# Minibinder variants against a BadM/Rrf2 family transcriptional regulator

The target is a BadM/Rrf2 family transcriptional regulator from Alphaproteobacteria.

Target sequence: MKRNSRLSLALHTLGHMAGAPDKLRTSADIADHAGTNPVVVRRVLGRLREAGLLISEKGHAGGWRLARAPQSITLADVYLALDESLVASVESDDVPSCSVEHALHRRVSSVMKDIEQSLIERLGETTISEVRGLPS

Starting binder sequence: MSELAKRLLSLIDLLFAPIDKGNASENLYDLADFLIGVAVYNSKGDPEFEKRAKEREEEFKKKEEERKKKKEKEQ

Folding the sequences together gives this model.
Amino acid sequence: MKRNSRLSLALHTLGHMAGAPDKLRTSADIADHAGTNPVVVRRVLGRLREAGLLISEKGHAGGWRLARAPQSITLADVYLALDESLVASVESDDVPSCSVEHALHRRVSSVMKDIEQSLIERLGETTISEVRGLPS
Amino acid sequence: MSELAKRLLSLIDLLFAPIDKGNASENLYDLADFLIGVAVYNSKGDPEFEKRAKEREEEFKKKEEERKKKKEKEQ
């Protein structure tokens, strides 16, 4: 059983947290539910904390919880916090010298960026509150 | 079907397009898997939504099988 993507871990974790937003959860508990280890959990959730989506509390009774109401956190917020692409880029520094080929290359790259932007906008329409309660 | 149901199904379909064109990253596959799971889970008690969510789940399994075959040939 593998959950290898940082995005998948983040989405499942935040979706689960949305069901009990005030409860602190340790990295170990999150790792057990996700089938991974606490080092991976801390690395991923640290990125979410830096983006203002999570708060961590240190110490014996410490853990992670949502920094904002689940209704205010979108799937796009999670994606952007991790800074990972969904669509492969066709950009290249090795652009042909021909102006026609250069213009076509730029148009293809623009289309791919537009596709990813459309995905981000659509992800921004759904909150983690709306996806809460997933089995885990 | 609810507005959430329609939005989830539409988003899944949008994710399938880059997969079909060969432009999808591993993150896009994981996102599609996540959203399909959300749709299936939230479809309980709504037969129309359940049918449509299960259709996407089955189609996604085919895309994953095609992806695995492609990776095996490249290795």
């Amino acid at each position: 059983m593998k959950r290898n993507s940082r995005l998948s871990l983040a989405l499942h974790t935040l979706g689960h947290m949305a069901g009990a937003p005030d409860k602190l959860r340790t990295s170990a508990d999150i790792a057990d539910h996700a089938g991974t280890n606490p080092v991976v959990v801390r690395r991923v959730l640290g990125r979410l904390r830096e983006a203002g989506l999570l708060i961590s509390e240190k110490g014996h009774a410490g853990g992670w919880r949502l920094a904002r109401a689940p209704q205010s956190i979108t799937l796009a917020d999670v994606y952007l916090a991790l800074d990972e692409s969904l669509v492969a880029s066709v950009e290249s520094d090795d652009v042909p010298s021909c102006s026609v080929e250069h213009a076509l290359h730029r148009r293809v790259s623009s289309v791919m960026k537009d596709i990813e932007q459309s995905l981000i906008e659509r992800l921004g329409e759904t909150t983690i509150s709306e996806v809460r309660g997933l089995p885990s | 079907m609810s507005e959430l149901a329609k939005r989830l199904l539409s988003l899944i379909d949008l994710l399938f397009a880059p997969i079909d064109k060969g432009n999808a990253s591993e993150n896009l596959y994981d996102l599609a898997d996540f959203l399909i799971g959300v749709a299936v889970y939230n479809s309980k008690g709504d037969p129309e939504f359940e049918k449509r969510a299960k259709e996407r789940e089955e189609e996604f399994k085919k895309k994953e099988e095609e992806r695995k075959k492609k990776k095996e040939k490249e290795q």

All complex structures and effects on binding described here are computed predictions, not measurements.

1. The starting binder, as the first template, receives L4Y and N27Y. L4 in helix 1 packs on target E130, and N27 in helix 2 hydrogen-bonds to target E84. The pair renders the binder less potent in predicted binding. Y4 adds a hydrogen bond to the E130 backbone, while Y27 trades its bond for packing on target L7, Y79 and E84 to L86. Binder S25 stops packing on L86, so the ring may disturb the neighboring loop. Neither substitution is kept.

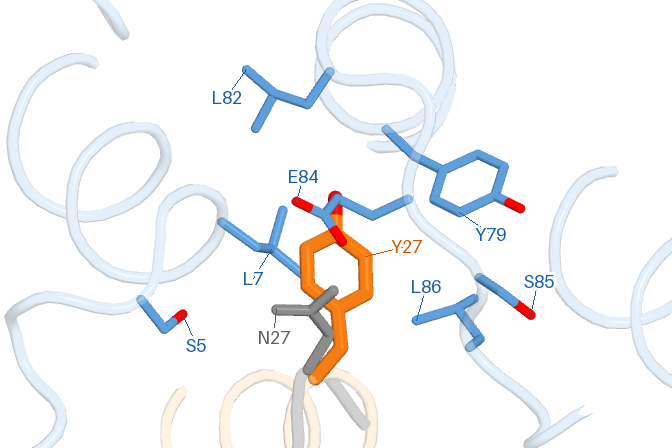
N27Y near target L7, Y79, E84, S85 and L86, with the old side chain gray, the new one orange and target residues blue. Dashes in these pictures mark polar contacts in a single prediction; only those that persist from model to model count as bonds in the text.

2. P18V replaces a helix 1 proline lying against target V87, and N42R a helix 2 asparagine with no steady contact. The substitutions enhance predicted affinity. V18 only grazes the target, but R42 packs on target E130 and hydrogen-bonds to its backbone, despite the like charge of target R132 nearby. The longer reach of arginine may help, as may removing proline from a helix. This variant becomes the template.

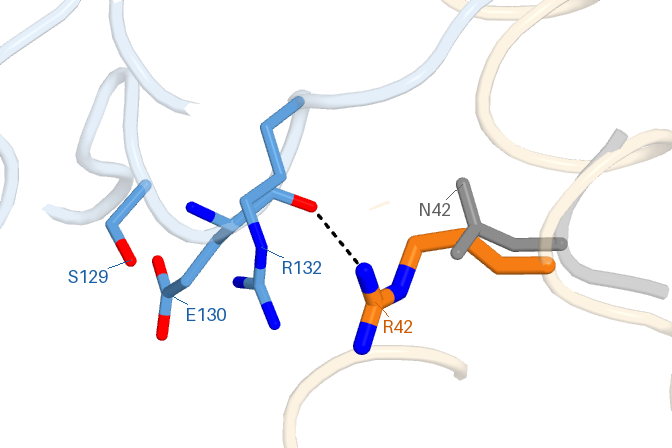
N42R with target S129, E130 and R132.

3. N23E alters a loop residue that packs on target M112 and shares a backbone hydrogen bond with target A88. V38F alters a helix 2 contact with target V131 and L134. The variant shows much poorer predicted binding. E23 keeps its contacts, but F38 loses L134, and hydrogen bonds from binder R7 and R42 disappear. The ring may be too large, or the charge ill suited to M112. The template stays.

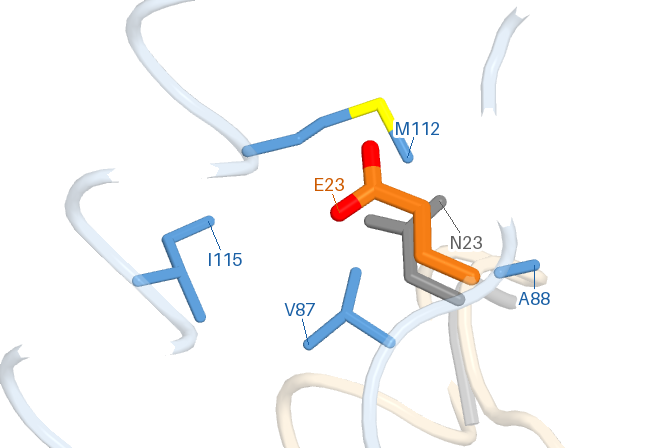
N23E with target V87, A88, M112 and I115.

4. K21L replaces a helix 1 lysine without a steady partner. S25T changes a loop serine that packs on target L86 and hydrogen-bonds to the backbone of target S85 and L86. Together they appear to favor binding in the model. T25 keeps these bonds and extends its packing to V87 and A88, plausibly through its extra methyl group. L21 brushes target I115, and binder V18 settles against V87. Both substitutions enter the template.

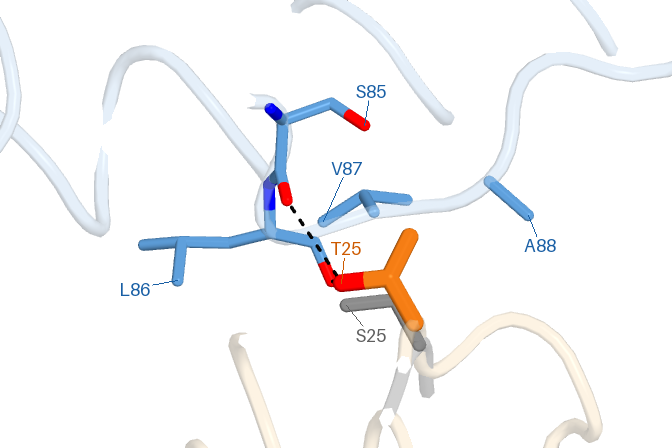
S25T with target S85, L86, V87 and A88.

5. L4Y, at the contact with target E130, is paired with L14M, where helix 1 packs on target L119 and R122. The pair renders the binder less potent in predicted binding. Y4 again bonds to the E130 backbone and M14 also reaches target S118, while binder D30 leaves target S8. The contacts offer no clear explanation, though tyrosine at position 4 has now accompanied a decline twice. Both are discarded.

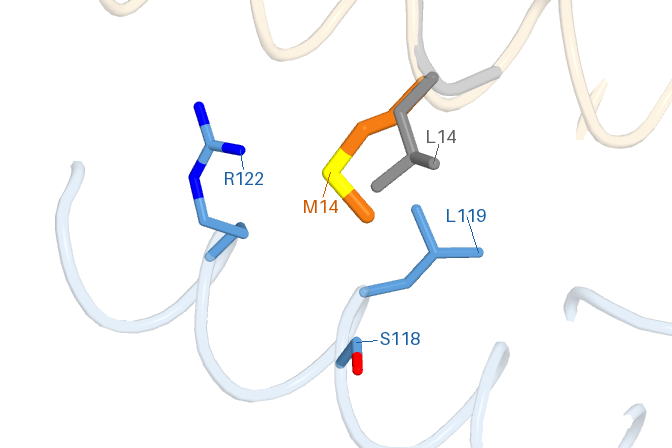
L14M with target S118, L119 and R122.

6. N27P and L35W both fall in helix 2. N27 hydrogen-bonds to target E84 and the S85 backbone, and L35 lightly touches target L75. The substitutions sharply reduce predicted affinity. P27 only packs on E84, while W35 presses on target L75 and T126. Binder L4 and R7 lose interactions with target E130, and Y41 loses its bond to target G133, suggesting that tryptophan wedges the partners apart. The template is unchanged.

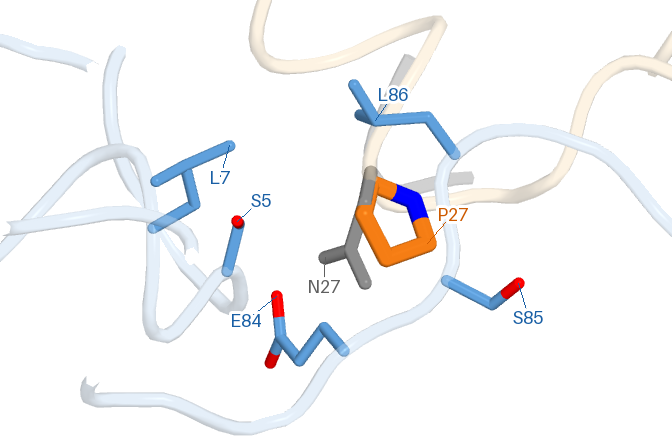
N27P with target S5, L7, E84, S85 and L86.

7. L14F enlarges the residue against target L119 and R122, and D30I replaces a helix 2 aspartate that hydrogen-bonds to target S5 and packs on S8. The variant shows much poorer predicted binding. F14 adds target S118, as methionine did, while I30 keeps S8 but cannot make the side-chain bond. Crowding at position 14 or the lost polar contact could be responsible, and neither substitution is retained.

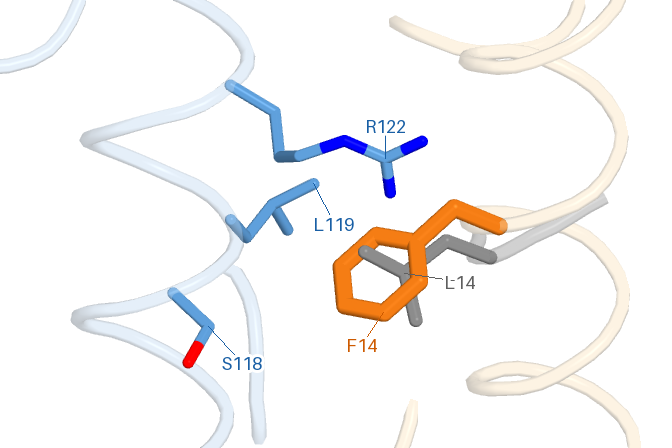
L14F with target S118, L119 and R122.

8. T25V removes the hydroxyl that bonds to the backbone of target S85 and L86. G37D adds a side chain where helix 2 skims target L134. Together they appear binding-neutral in the model. V25 keeps the backbone-to-backbone bond with L86 and packs on L86 and A88, while D37 packs on L134. The hydroxyl may be dispensable, or D37 may offset its loss. The template stays.

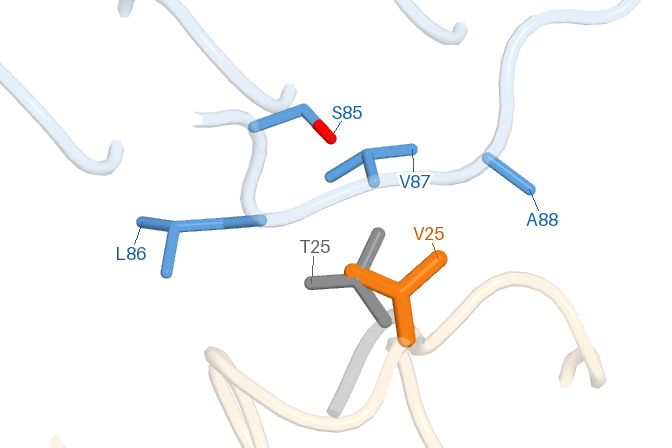
T25V with target S85, L86, V87 and A88.

9. L4F changes the contact with target E130, and F34L a helix 2 ring set among target L11, H12, V131 and L134. The pair renders the binder less potent in predicted binding. F4 still packs on E130, but L34 misses V131, and binder Y41 loses L134. Leucine probably fills this largely hydrophobic site less completely, although F4 may share the cost. The variant is set aside.

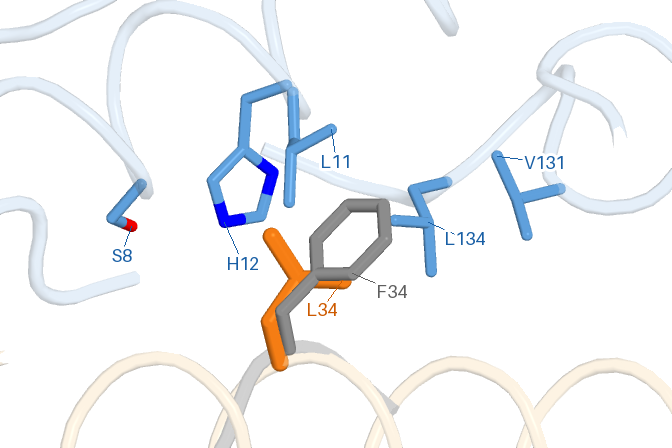
F34L with target S8, L11, H12, V131 and L134.

10. N23I alters the loop contact with target M112 and A88. Y41E replaces a helix 2 tyrosine that lies along target G133, L134 and P135 and bonds to the G133 backbone. The substitutions are neutral with respect to predicted affinity. I23 keeps its contacts and adds target V87, whereas E41 retains only P135. A gain in the loop may cancel a loss on the helix. The template is unchanged.

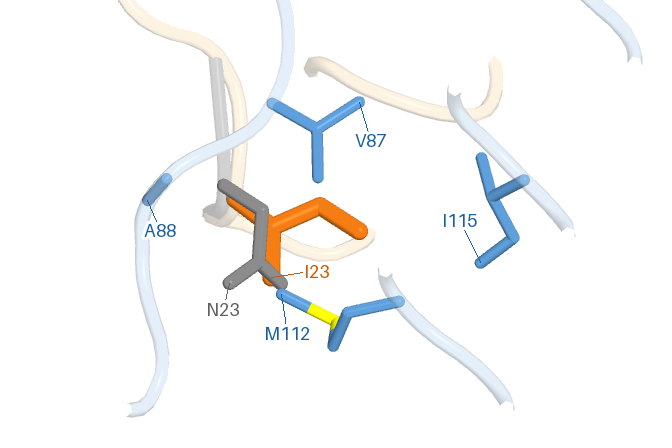
N23I with target V87, A88, M112 and I115.

11. L11I changes a helix 1 leucine in loose contact with target L119, R122 and L123, and E26D shortens a helix 2 residue that grazes target N4. The variant shows essentially unchanged predicted binding. I11 packs on R122, and D26 has no steady partner. Conservative changes at such marginal contacts probably matter little, and neither is adopted.

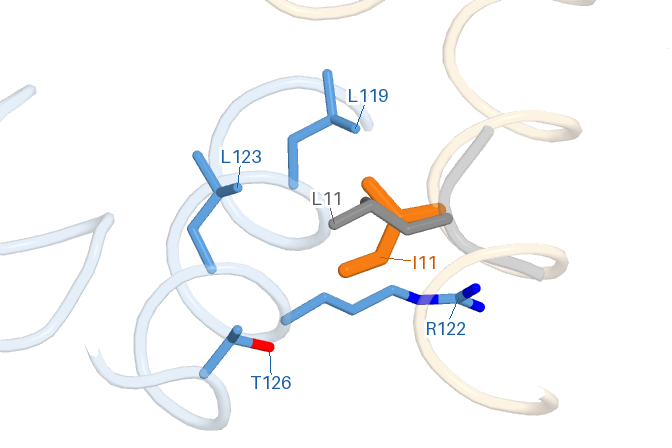
L11I with target L119, R122, L123 and T126.

12. L15M alters a helix 1 contact with target L119, and N27A removes the amide that bonds to target E84 and S85. Together they appear binding-neutral in the model. M15 only brushes L119, A27 still packs on E84, and binder T25 gains packing on S85. The hydrogen bonds of N27 thus seem to contribute little, perhaps because water serves those polar groups equally well. The template stays.

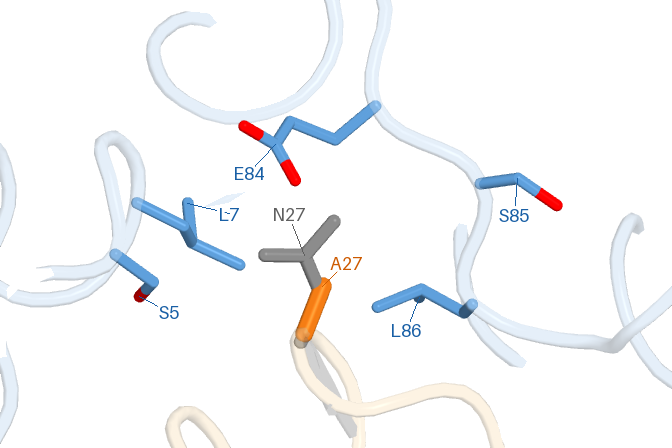
N27A with target S5, L7, E84, S85 and L86.

13. S10Y replaces a helix 1 serine bonded to target R122, and T25E the threonine bonded to the backbone of target S85 and L86. The pair renders the binder less potent in predicted binding. Y10 merely packs on R122, and binder L14 loses that residue. E25 packs along S85 to A88 but keeps only the backbone-to-backbone bond. Since valine was tolerated there, any cost of glutamate more likely reflects its charge or length. Both are dropped.

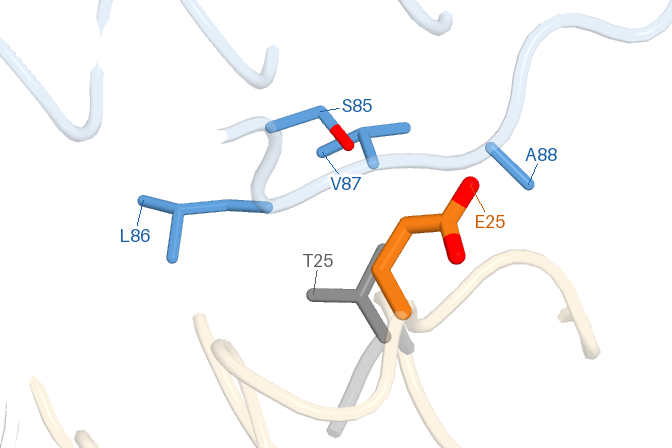
T25E with target S85, L86, V87 and A88.

14. R7K shortens a helix 1 arginine that hydrogen-bonds to target T126 and the E125 backbone and forms a salt bridge with E130. V18K replaces the valine against target V87. The substitutions reduce predicted affinity. K7 keeps the salt bridge and the E125 bond but loses T126. K18 shifts to target I115 and L119, and binder L15 loses L119. A charge may be unwelcome on that nonpolar patch. The template is retained.

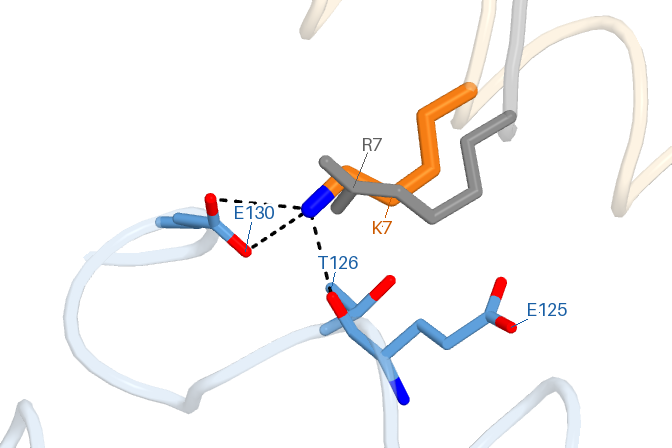
R7K with target E125, T126 and E130.

15. L11K and L35Y replace leucines that lightly touch the target, the first at L119, R122 and L123, the second at L75. The variant shows far poorer predicted binding. No reliable bound arrangement emerges, so new contacts cannot be assigned. Lysine would bring a charge among leucines and near R122, and tyrosine may crowd position 35 as tryptophan seemed to. Neither is carried forward.

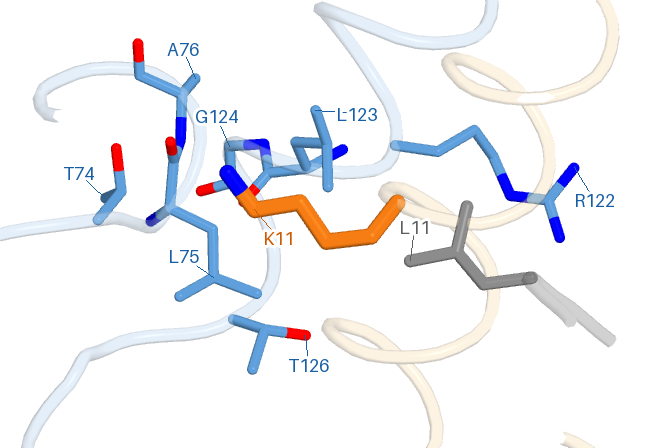
L11K laid onto the earlier design's pose, with target L75, R122, L123 and T126.

16. L4N replaces the leucine on target E130, and R7N the arginine that engages target E125, T126 and E130. Together they appear to disfavor binding in the model. N4 hardly reaches E130, and N7 has only a backbone hydrogen bond with target R122. Short, neutral side chains probably cannot replace the packing and salt bridge at this end of helix 1. The template stays.

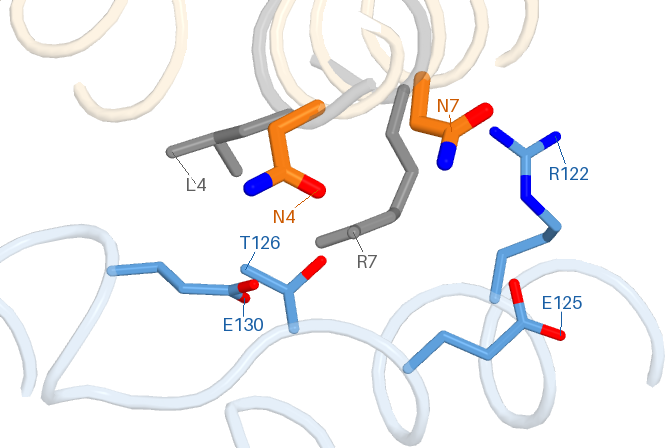
R7N and L4N with target R122, E125, T126 and E130.

17. N23I, at the contact with target M112 and A88, is combined with N27P, at the contact with target E84 and S85. The pair renders the binder more potent in predicted binding. I23 adds target V87, P27 packs on E84, and binder D30 gains a bond to the backbone of target S5. Isoleucine suits the nonpolar surface, and proline may steady the start of helix 2. In hindsight, Y41E probably masked a gain in variant 10, and L35W probably drove the loss in variant 6. This becomes the template.

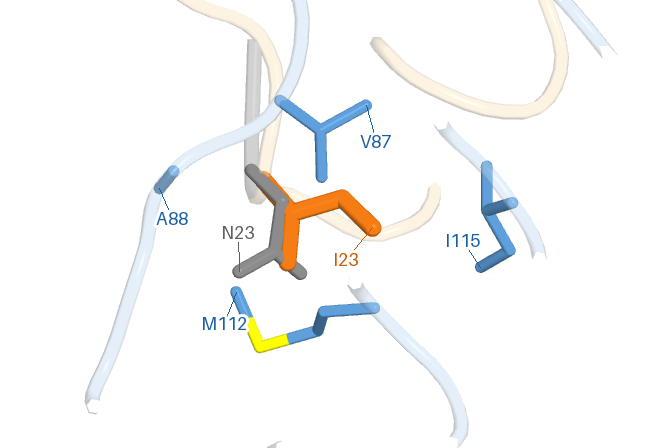
N23I with target V87, A88, M112 and I115.

18. L11I changes the loose contact with target R122 and L123, and L28V shortens a helix 2 residue on target L86. The substitutions reduce predicted affinity. I11 packs on R122 and V28 still meets L86, but binder D30 loses its bond to the S5 backbone and binder D33 its salt bridge with target R3. As L11I was tolerated earlier, valine is the likelier cause, perhaps by reseating helix 2. Neither is kept.

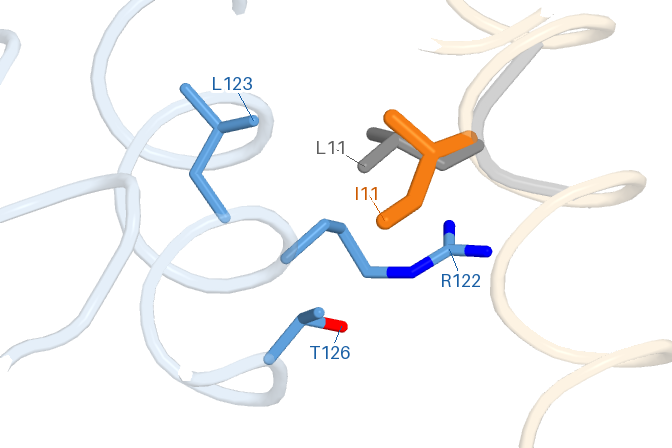
L11I with target R122, L123 and T126.

19. T25E replaces the threonine lying along target S85 to V87, and F34N the ring among target L11, H12, V131 and L134. The variant shows much poorer predicted binding. E25 again lacks the hydroxyl's bonds. N34 hydrogen-bonds to target S8 and packs on target L11 but gives up H12, V131 and L134. Leaving that site unfilled probably adds to any cost of glutamate. The template stands.

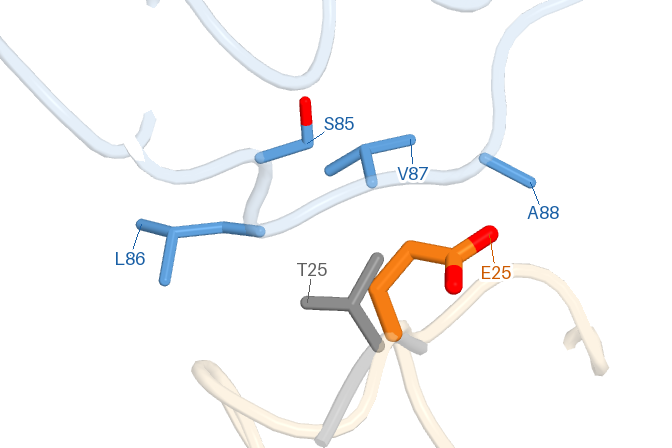
T25E with target S85, L86, V87 and A88.

The best design is variant 17, which carries P18V, K21L, N23I, S25T, N27P and N42R. Its modelled interface is confident, and its predicted binding is far better than that of the starting binder.

Final binder sequence: MSELAKRLLSLIDLLFAVIDLGIATEPLYDLADFLIGVAVYRSKGDPEFEKRAKEREEEFKKKEEERKKKKEKEQ

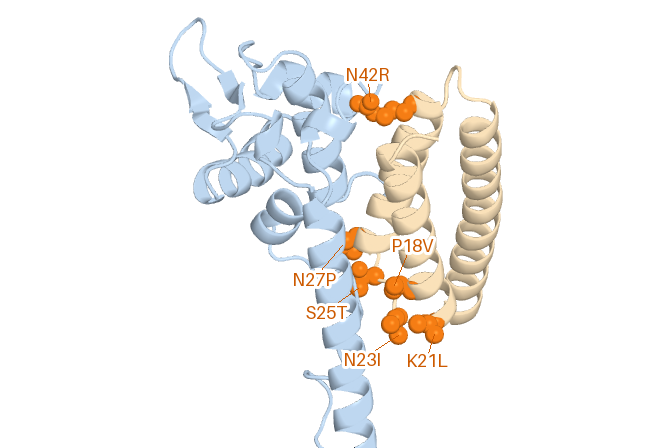
The final complex, with the target pale blue, the binder pale orange and side chains that differ from the start as orange spheres.

Because substitutions came in pairs, individual preferences remain inferences. In the binder's loop, the predictions favor backbone pairing with target L86 and A88, a nonpolar residue at 23 against target V87 and M112, and a compact, branched residue at 25. Glutamate at either position accompanies predicted losses.

On helix 2, they favor proline at 27, leucine at 28 against target L86, and aspartate at 30 for target S5. Phenylalanine at 34 and valine at 38 cover target V131 and L134, tyrosine at 41 lies along target G133 to P135, and arginine at 42 reaches the target backbone. Smaller residues at 34 and aromatic rings at 27, 35 or 38 are best avoided.

On helix 1, they favor leucine at 4 and arginine at 7 for target E130, serine at 10 for target R122, and leucine at 14 for target L119, with positions 11 and 18 kept uncharged. Overall, the predictions favor closely fitted nonpolar side chains flanked by hydrogen bonds to the target's backbone, rather than added bulk or charge on its hydrophobic patches.